User: A phenylalanine on a helix of the target, a thioredoxin-dependent peroxiredoxin from a Candidatus Woesearchaeota archaeon, faces this 68-residue minibinder.

Target: MANINEKAPDFISTDETGKEVRFSSLFGRQKILLYFYPLDWSPVCSVQHKDFCAEYDKFEDADTLIVAVSTDHKFSHAAFKQNLGAKYILLSDPEKKVIKAYGVDFEGKQHSQRAYFIIDKQGIVRWKHVEESTGNKRSNGELLEALRSIK

Starting binder: SKAEEIEEILVEYFANLTYFFKSKEEMLKILEKILKAVKQQEPEISDEEIERIRERVKKVIKEEFKKR

Backbone model:
Amino acid sequence: MANINEKAPDFISTDETGKEVRFSSLFGRQKILLYFYPLDWSPVCSVQHKDFCAEYDKFEDADTLIVAVSTDHKFSHAAFKQNLGAKYILLSDPEKKVIKAYGVDFEGKQHSQRAYFIIDKQGIVRWKHVEESTGNKRSNGELLEALRSIK
Amino acid sequence: SKAEEIEEILVEYFANLTYFFKSKEEMLKILEKILKAVKQQEPEISDEEIERIRERVKKVIKEEFKKR
């Protein structure tokens, strides 16, 4: 479970290039917006990812690395990232291990809820939001406001 | 084999993915983008093996849309 003011659960996952990433190896340089989404290519997920891409400079200016997680395989992530022109990391969680560790499992489904965690440079969760419906998403403005309030 | 492993993964993935789409044509376009990524990351998989995977997954996509 990933609770506010606690250390973010660590994990190892595969990125879109097929390389293993230890999540804690990303701590220290930037804040992290850890984003869980149901599935690549779906309409709402596509809009959220396009919003991230369109304003990625603003996330960089907020000293933030976006790390996105879904149950999709690395091949789907690679194709999806290329189709979007995304500059951030897509991590694969096909067995829902990371999803369950963060408490964002959509029980009975082959995917997560849509959820956002802001992790500071010390690896501490400072902000989180879990959507009640897969049809809901946060605006960049709301996410950036939260990010700017966290060092 | 690696190709058989990938085939099984993609069959299951596309069976689940059809739930979110109205159009077989959109799904087939996504399939082509994913197969391109497979070939790029696993260059040892032959064109013949890629074609086998494509035809198997196309069949699954068509079958899943018929159920809807």

How do they meet?

Expert: That residue, target F75, lies against binder I6, I34, A37, V38, Q41 and E42. Nearby, target W41 meets binder F21, I30 and K33. All structures and binding effects here are computed, not measured.

User: What does L10F/M27A/Q41M do?

Expert: It is expected to help, and becomes the best design so far. F10 reaches target F75, whereas leucine has no steady contact. M41 trades a hydrogen bond to target E16's backbone for packing against target T17 and K74, keeping F75. Position 27 stays off the interface. Better burial of F75 may explain the gain.

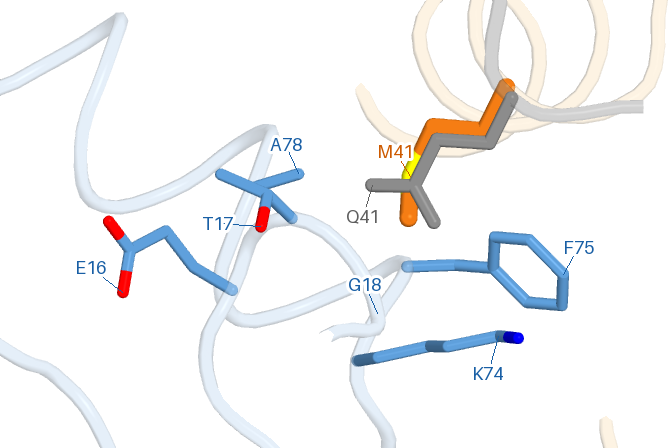
Q41M near target T17, K74 and F75, with the old side chain gray, the new orange and target residues blue. Only one of the repeated predictions is pictured each time, with dashes for its possible hydrogen bonds; the text follows the consensus of the predictions, so the two can differ.

User: Building on that, F20I/I34M/V38R?

Expert: Predicted binding is weaker. I20 only grazes target L39 and S42, which phenylalanine covers. M34 adds target A79, while R38 keeps target F75 but brings a charge beside it, plausibly a poor exchange for valine.

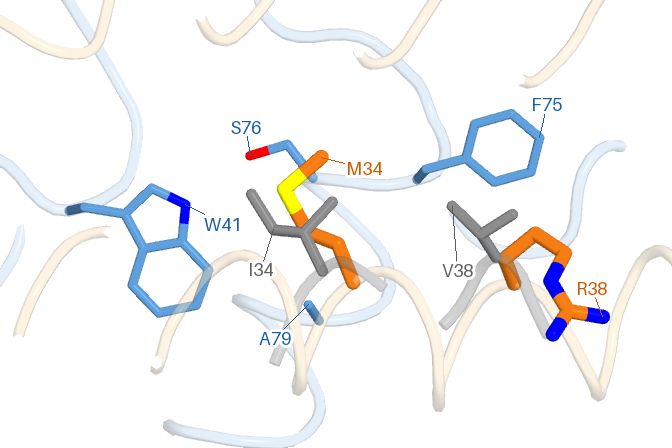
I34M/V38R near target F75, S76 and A79.

User: And I9E/I30E/M41F?

Expert: This mutant is predicted to be very damaging. E9 gains a hydrogen bond to target H73, but E30 puts a carboxylate against target W41, probably at a cost in lost hydration. F41 exchanges target T17 and K74 for A78.

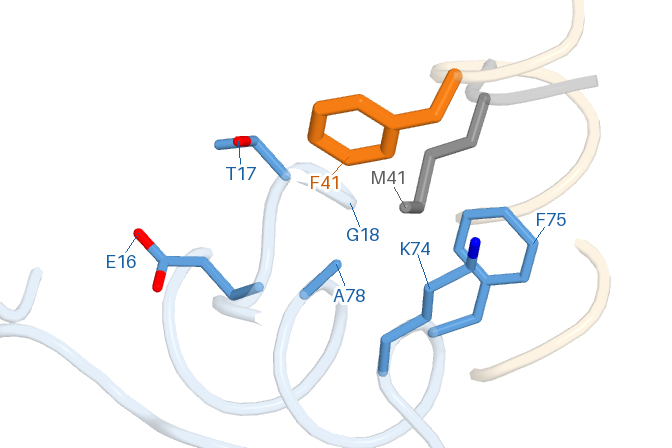
M41F near target T17, K74, F75 and A78.

User: What about F10L/I30E/K33D?

Expert: It is expected to hurt badly. No reliable bound arrangement emerges, so new contacts are unknown. The edits remove a ring from beside target F75 and make two partners of target W41 acidic.

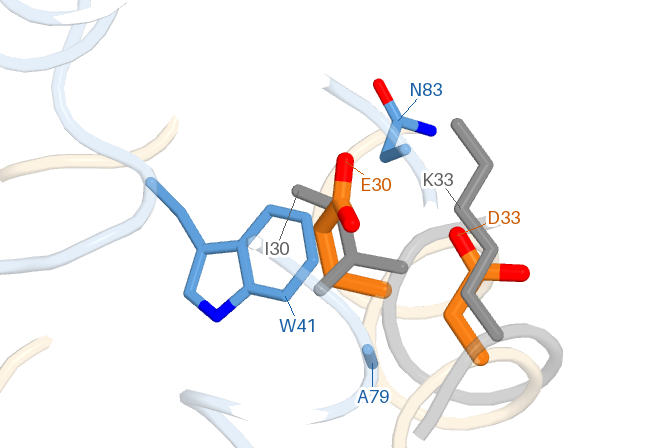
I30E/K33D near target W41 and N83.

User: How does I9Q/F20M/A37I fare?

Expert: It is predicted to be tolerated, without gain, and is not kept. Q9 retains target H73, and M20 target L39 and S42. I37 extends from target A79 to F75 and A78, with no net benefit.

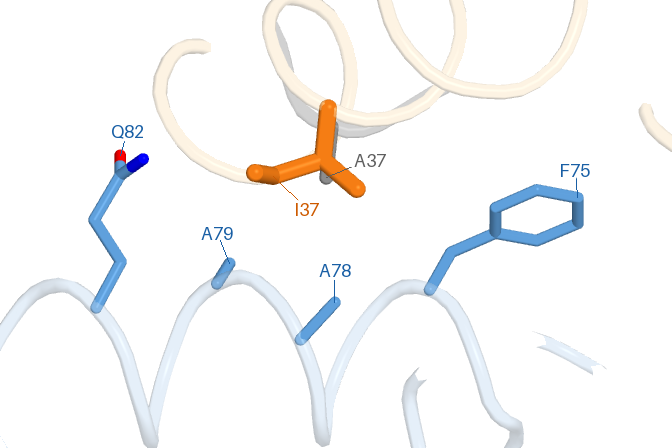
A37I near target F75, A78 and A79.

User: And E12M/Y13F/N16D?

Expert: These edits are expected to hurt. Lacking tyrosine's hydroxyl, F13 loses the hydrogen bonds to target D72 and S76 and most of its packing, the likeliest cause. Positions 12 and 16 at most brush target Q110.

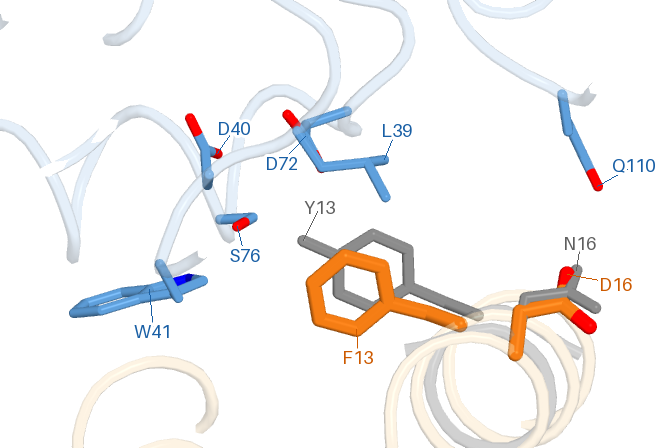
Y13F/N16D near target D72, S76 and Q110.

User: What happens with F20M/K33N/E42K?

Expert: Predicted binding weakens. M20 keeps target L39 but loses S42, and the shorter N33 loses lysine's packing with target W41 and hydrogen bond to N83. K42 approaches target K74, where like charges may repel.

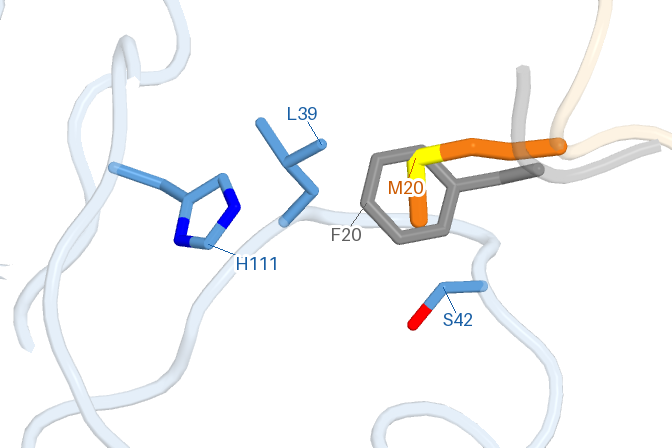
F20M near target L39 and S42.

User: And I9L alone?

Expert: This edit is predicted to be advantageous and is carried forward. Leucine keeps target H73 and adds F75, while binder F10 and Y13 also gain H73. Moving the side chain's branch outward apparently lets this cluster fit better.

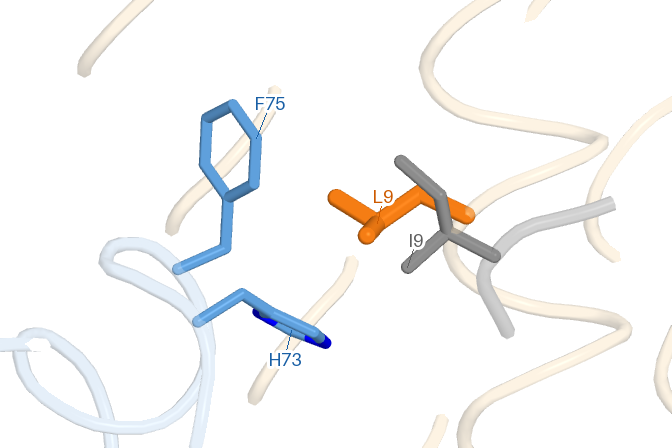
I9L near target H73 and F75.

User: What about F21L/K33L/A37Q?

Expert: Predicted binding is stronger, making this the best design so far. L21 rests against target W41, which phenylalanine only skims, and binder L17 joins it. L33 keeps W41 but gives up the hydrogen bond to target N83. Q37 reaches beyond alanine, packing against target A78 and A79 and hydrogen-bonding to Q82. A nonpolar surround probably suits the tryptophan, though no edit is isolated.

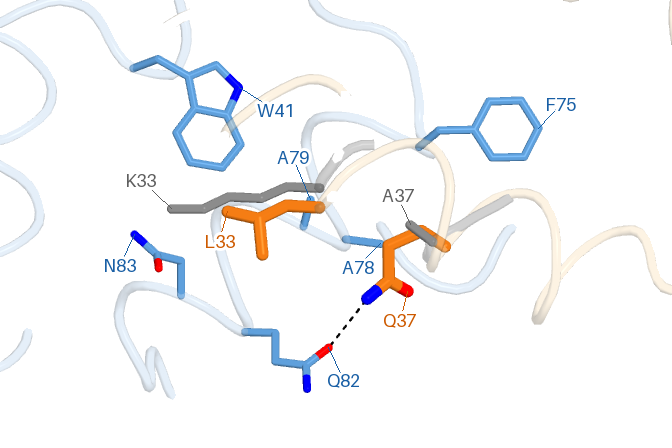
K33L/A37Q near target W41, Q82 and N83.

User: From there, F10Y/L17M/E26A?

Expert: The combination is expected to hurt. Y10 gains a hydrogen bond to target S76's backbone but loses H73, and M17 loses target W41. A26 drops a marginal contact. The new bond seemingly cannot repay the lost packing.

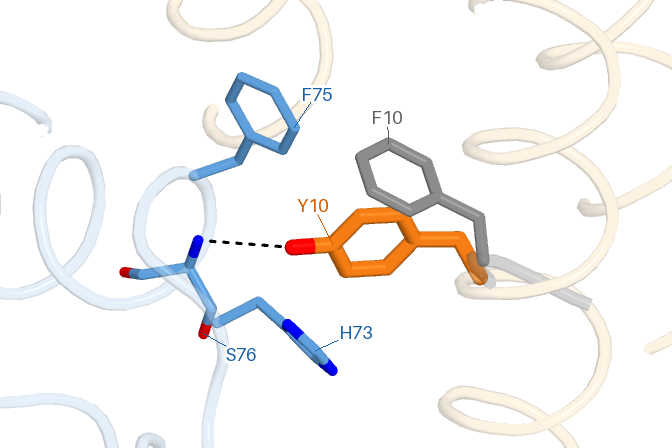
F10Y near target H73, F75 and S76.

User: And Q37V alone?

Expert: Predicted binding is about the same, so Q37 stays. Valine gives up the hydrogen bond to target Q82 but adds F75, and binder Q40 bonds to Q82 instead, perhaps compensating.

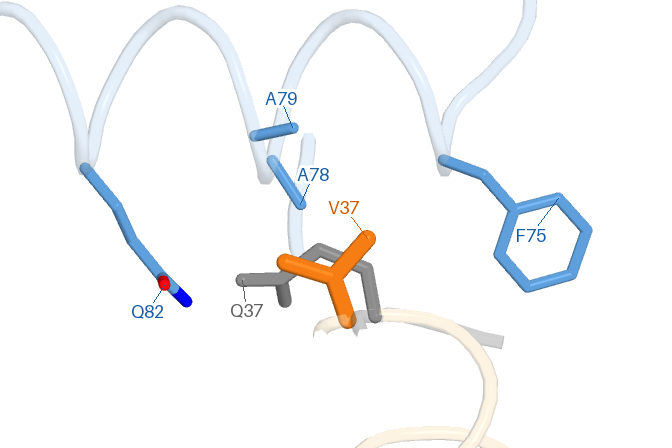
Q37V near target F75, A78, A79 and Q82.

User: How about Y13N/I34A/E42F?

Expert: It is predicted to be severely damaging, and the binder cannot be placed with confidence. The edits shrink two side chains covering target H73 and S76 and remove the acid that pairs with target K74; their separate costs are unknown.

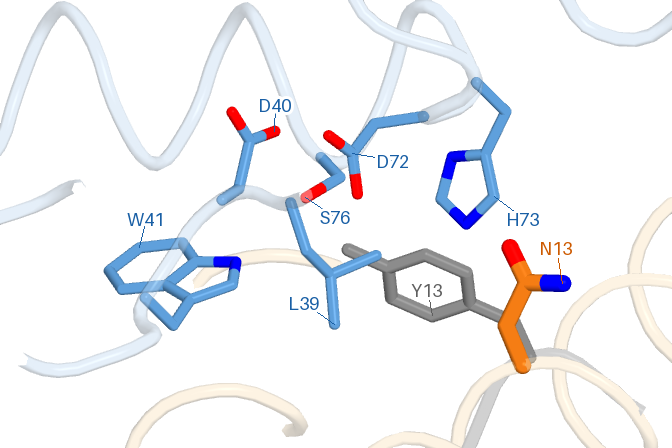
Y13N, laid onto the earlier design's pose, near target D72, H73 and S76.

User: What does I34L/Q37W/M41K do?

Expert: Predicted binding is far weaker. L34 leaves target H73, F75 and S76 for W41, W37 loses the bond to target Q82, and K41 holds none of methionine's contacts. Binder Y13 also shifts toward target W41, suggesting a disturbed fit across the site.

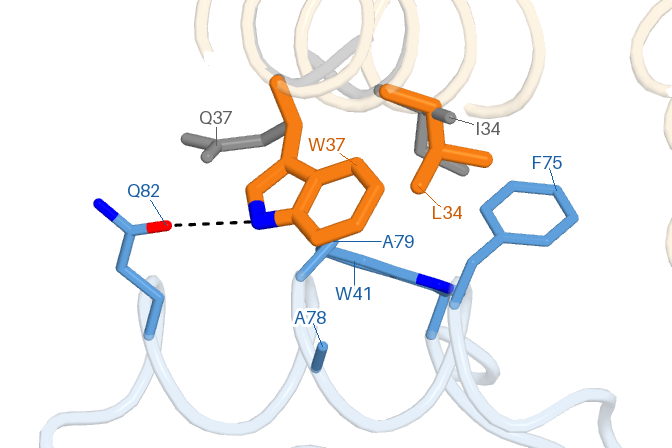
I34L/Q37W near target W41, F75 and Q82, with the old binder laid onto the new pose.

User: And E12Q/L17V/M41V?

Expert: This mutant is expected to hurt. V17 loses target L39 and W41, and V41 loses target T17, so valine seems too short for these reaches. Position 12 has no steady contact either way.

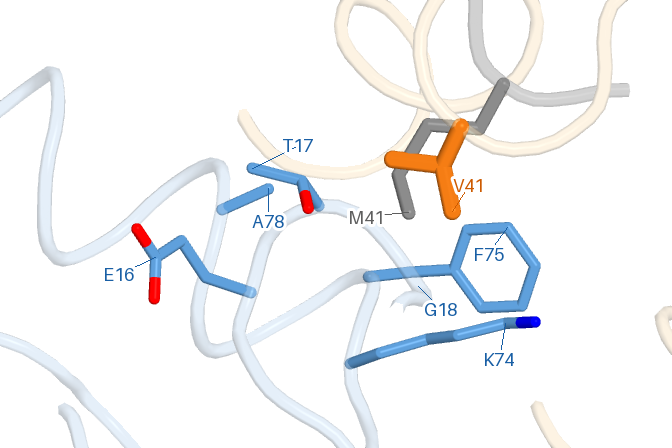
M41V near target T17, K74 and F75.

User: What about E12D/Y13V/Q37S?

Expert: It is predicted to be damaging. V13 loses tyrosine's hydrogen bonds and only brushes target H73. S37 bonds to target F75's backbone but gives up A78, A79 and Q82, while D12 stays clear. The smaller side chains probably leave the interface underfilled.

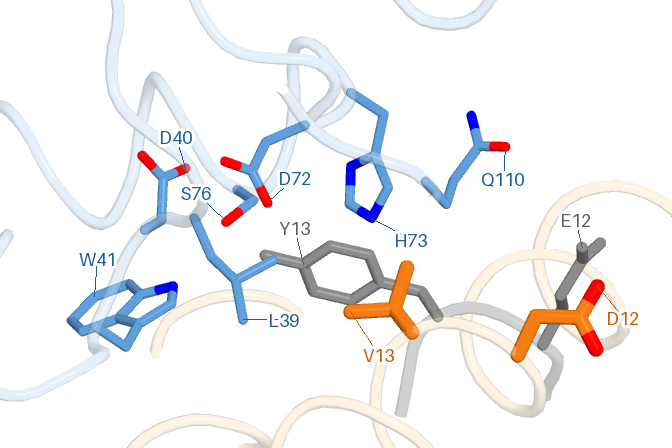
E12D/Y13V near target D72, H73, S76 and Q110.

User: How does I6V/Y13L/E42D compare?

Expert: Predicted binding is much weaker. V6 still meets target F75, but L13 cannot hydrogen-bond to target D72 or S76. D42 loses the salt bridge to target K74, presumably because aspartate is one carbon shorter.

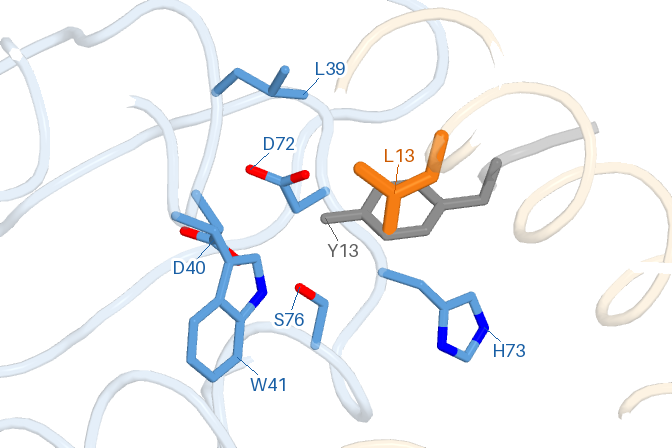
Y13L near target L39, D72 and S76.

User: And F20Y/L21K/E26L?

Expert: These edits are expected to hurt, though the contacts do not clearly explain why. Y20 keeps target L39 and adds H111, K21 keeps target W41 and bonds to its backbone, and L26 loses only a glancing contact. Partly burying lysine's charge might be costly.

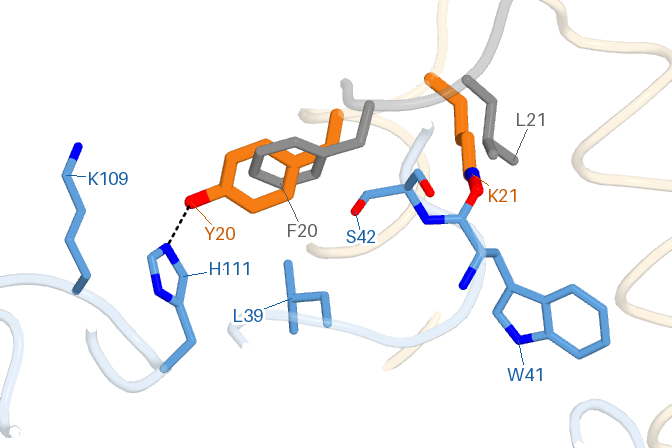
F20Y/L21K near target L39, W41 and H111.

User: What happens with Y13M/L21M/E42M?

Expert: The mutant has weaker predicted binding. M21 preserves contact with target W41, but M13 keeps only packing against target S76, and M42 loses the salt bridge to target K74. Methionine's flexible bulk apparently cannot replace those polar links.

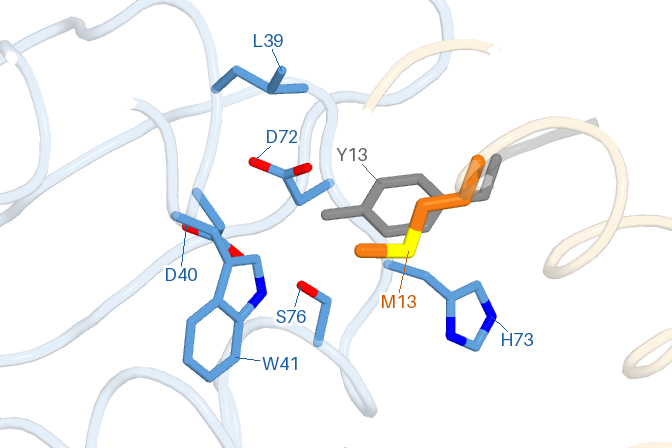
Y13M near target D72, H73 and S76.

User: Which design is best overall?

Expert: The one carrying I9L/L10F/F21L/M27A/K33L/A37Q/Q41M. Its predicted binding is far stronger than the starting binder's, with a confidently modelled interface.

Final binder: SKAEEIEELFVEYFANLTYFLKSKEEALKILELILKQVKQMEPEISDEEIERIRERVKKVIKEEFKKR

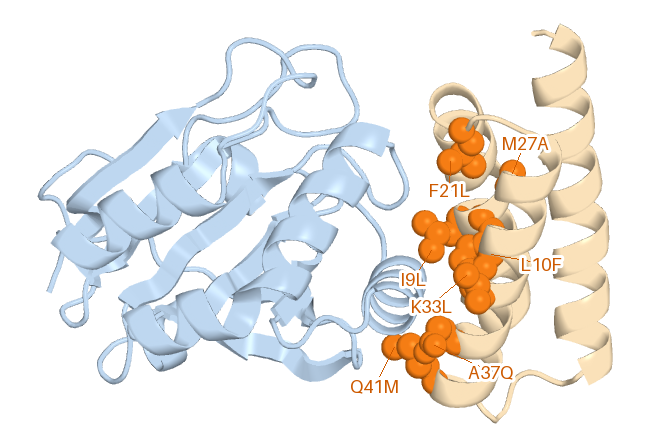
The final complex, target pale blue and binder pale orange, with side chains that differ from the start as orange spheres.

User: What does this target want from a binder?

Expert: The predictions favor nonpolar cover for two patches. Binder I6, L9, F10, I34, V38 and M41 enclose target F75 and neighboring H73, while binder L17, F20, L21, I30 and L33 cover target W41 and L39. Shape matters too: leucine is preferred over isoleucine at position 9.

They also favor two polar anchors: binder Y13, whose ring packs while it hydrogen-bonds to target D72 and S76, and binder E42, long enough to pair with target K74. Binder position 37 accepts either glutamine or valine.

They disfavor replacing those anchors, shortening binder L17 or M41, and placing charges at binder positions 21, 30, 38 or 41. These cautions come from combined edits, so each position's share remains an inference.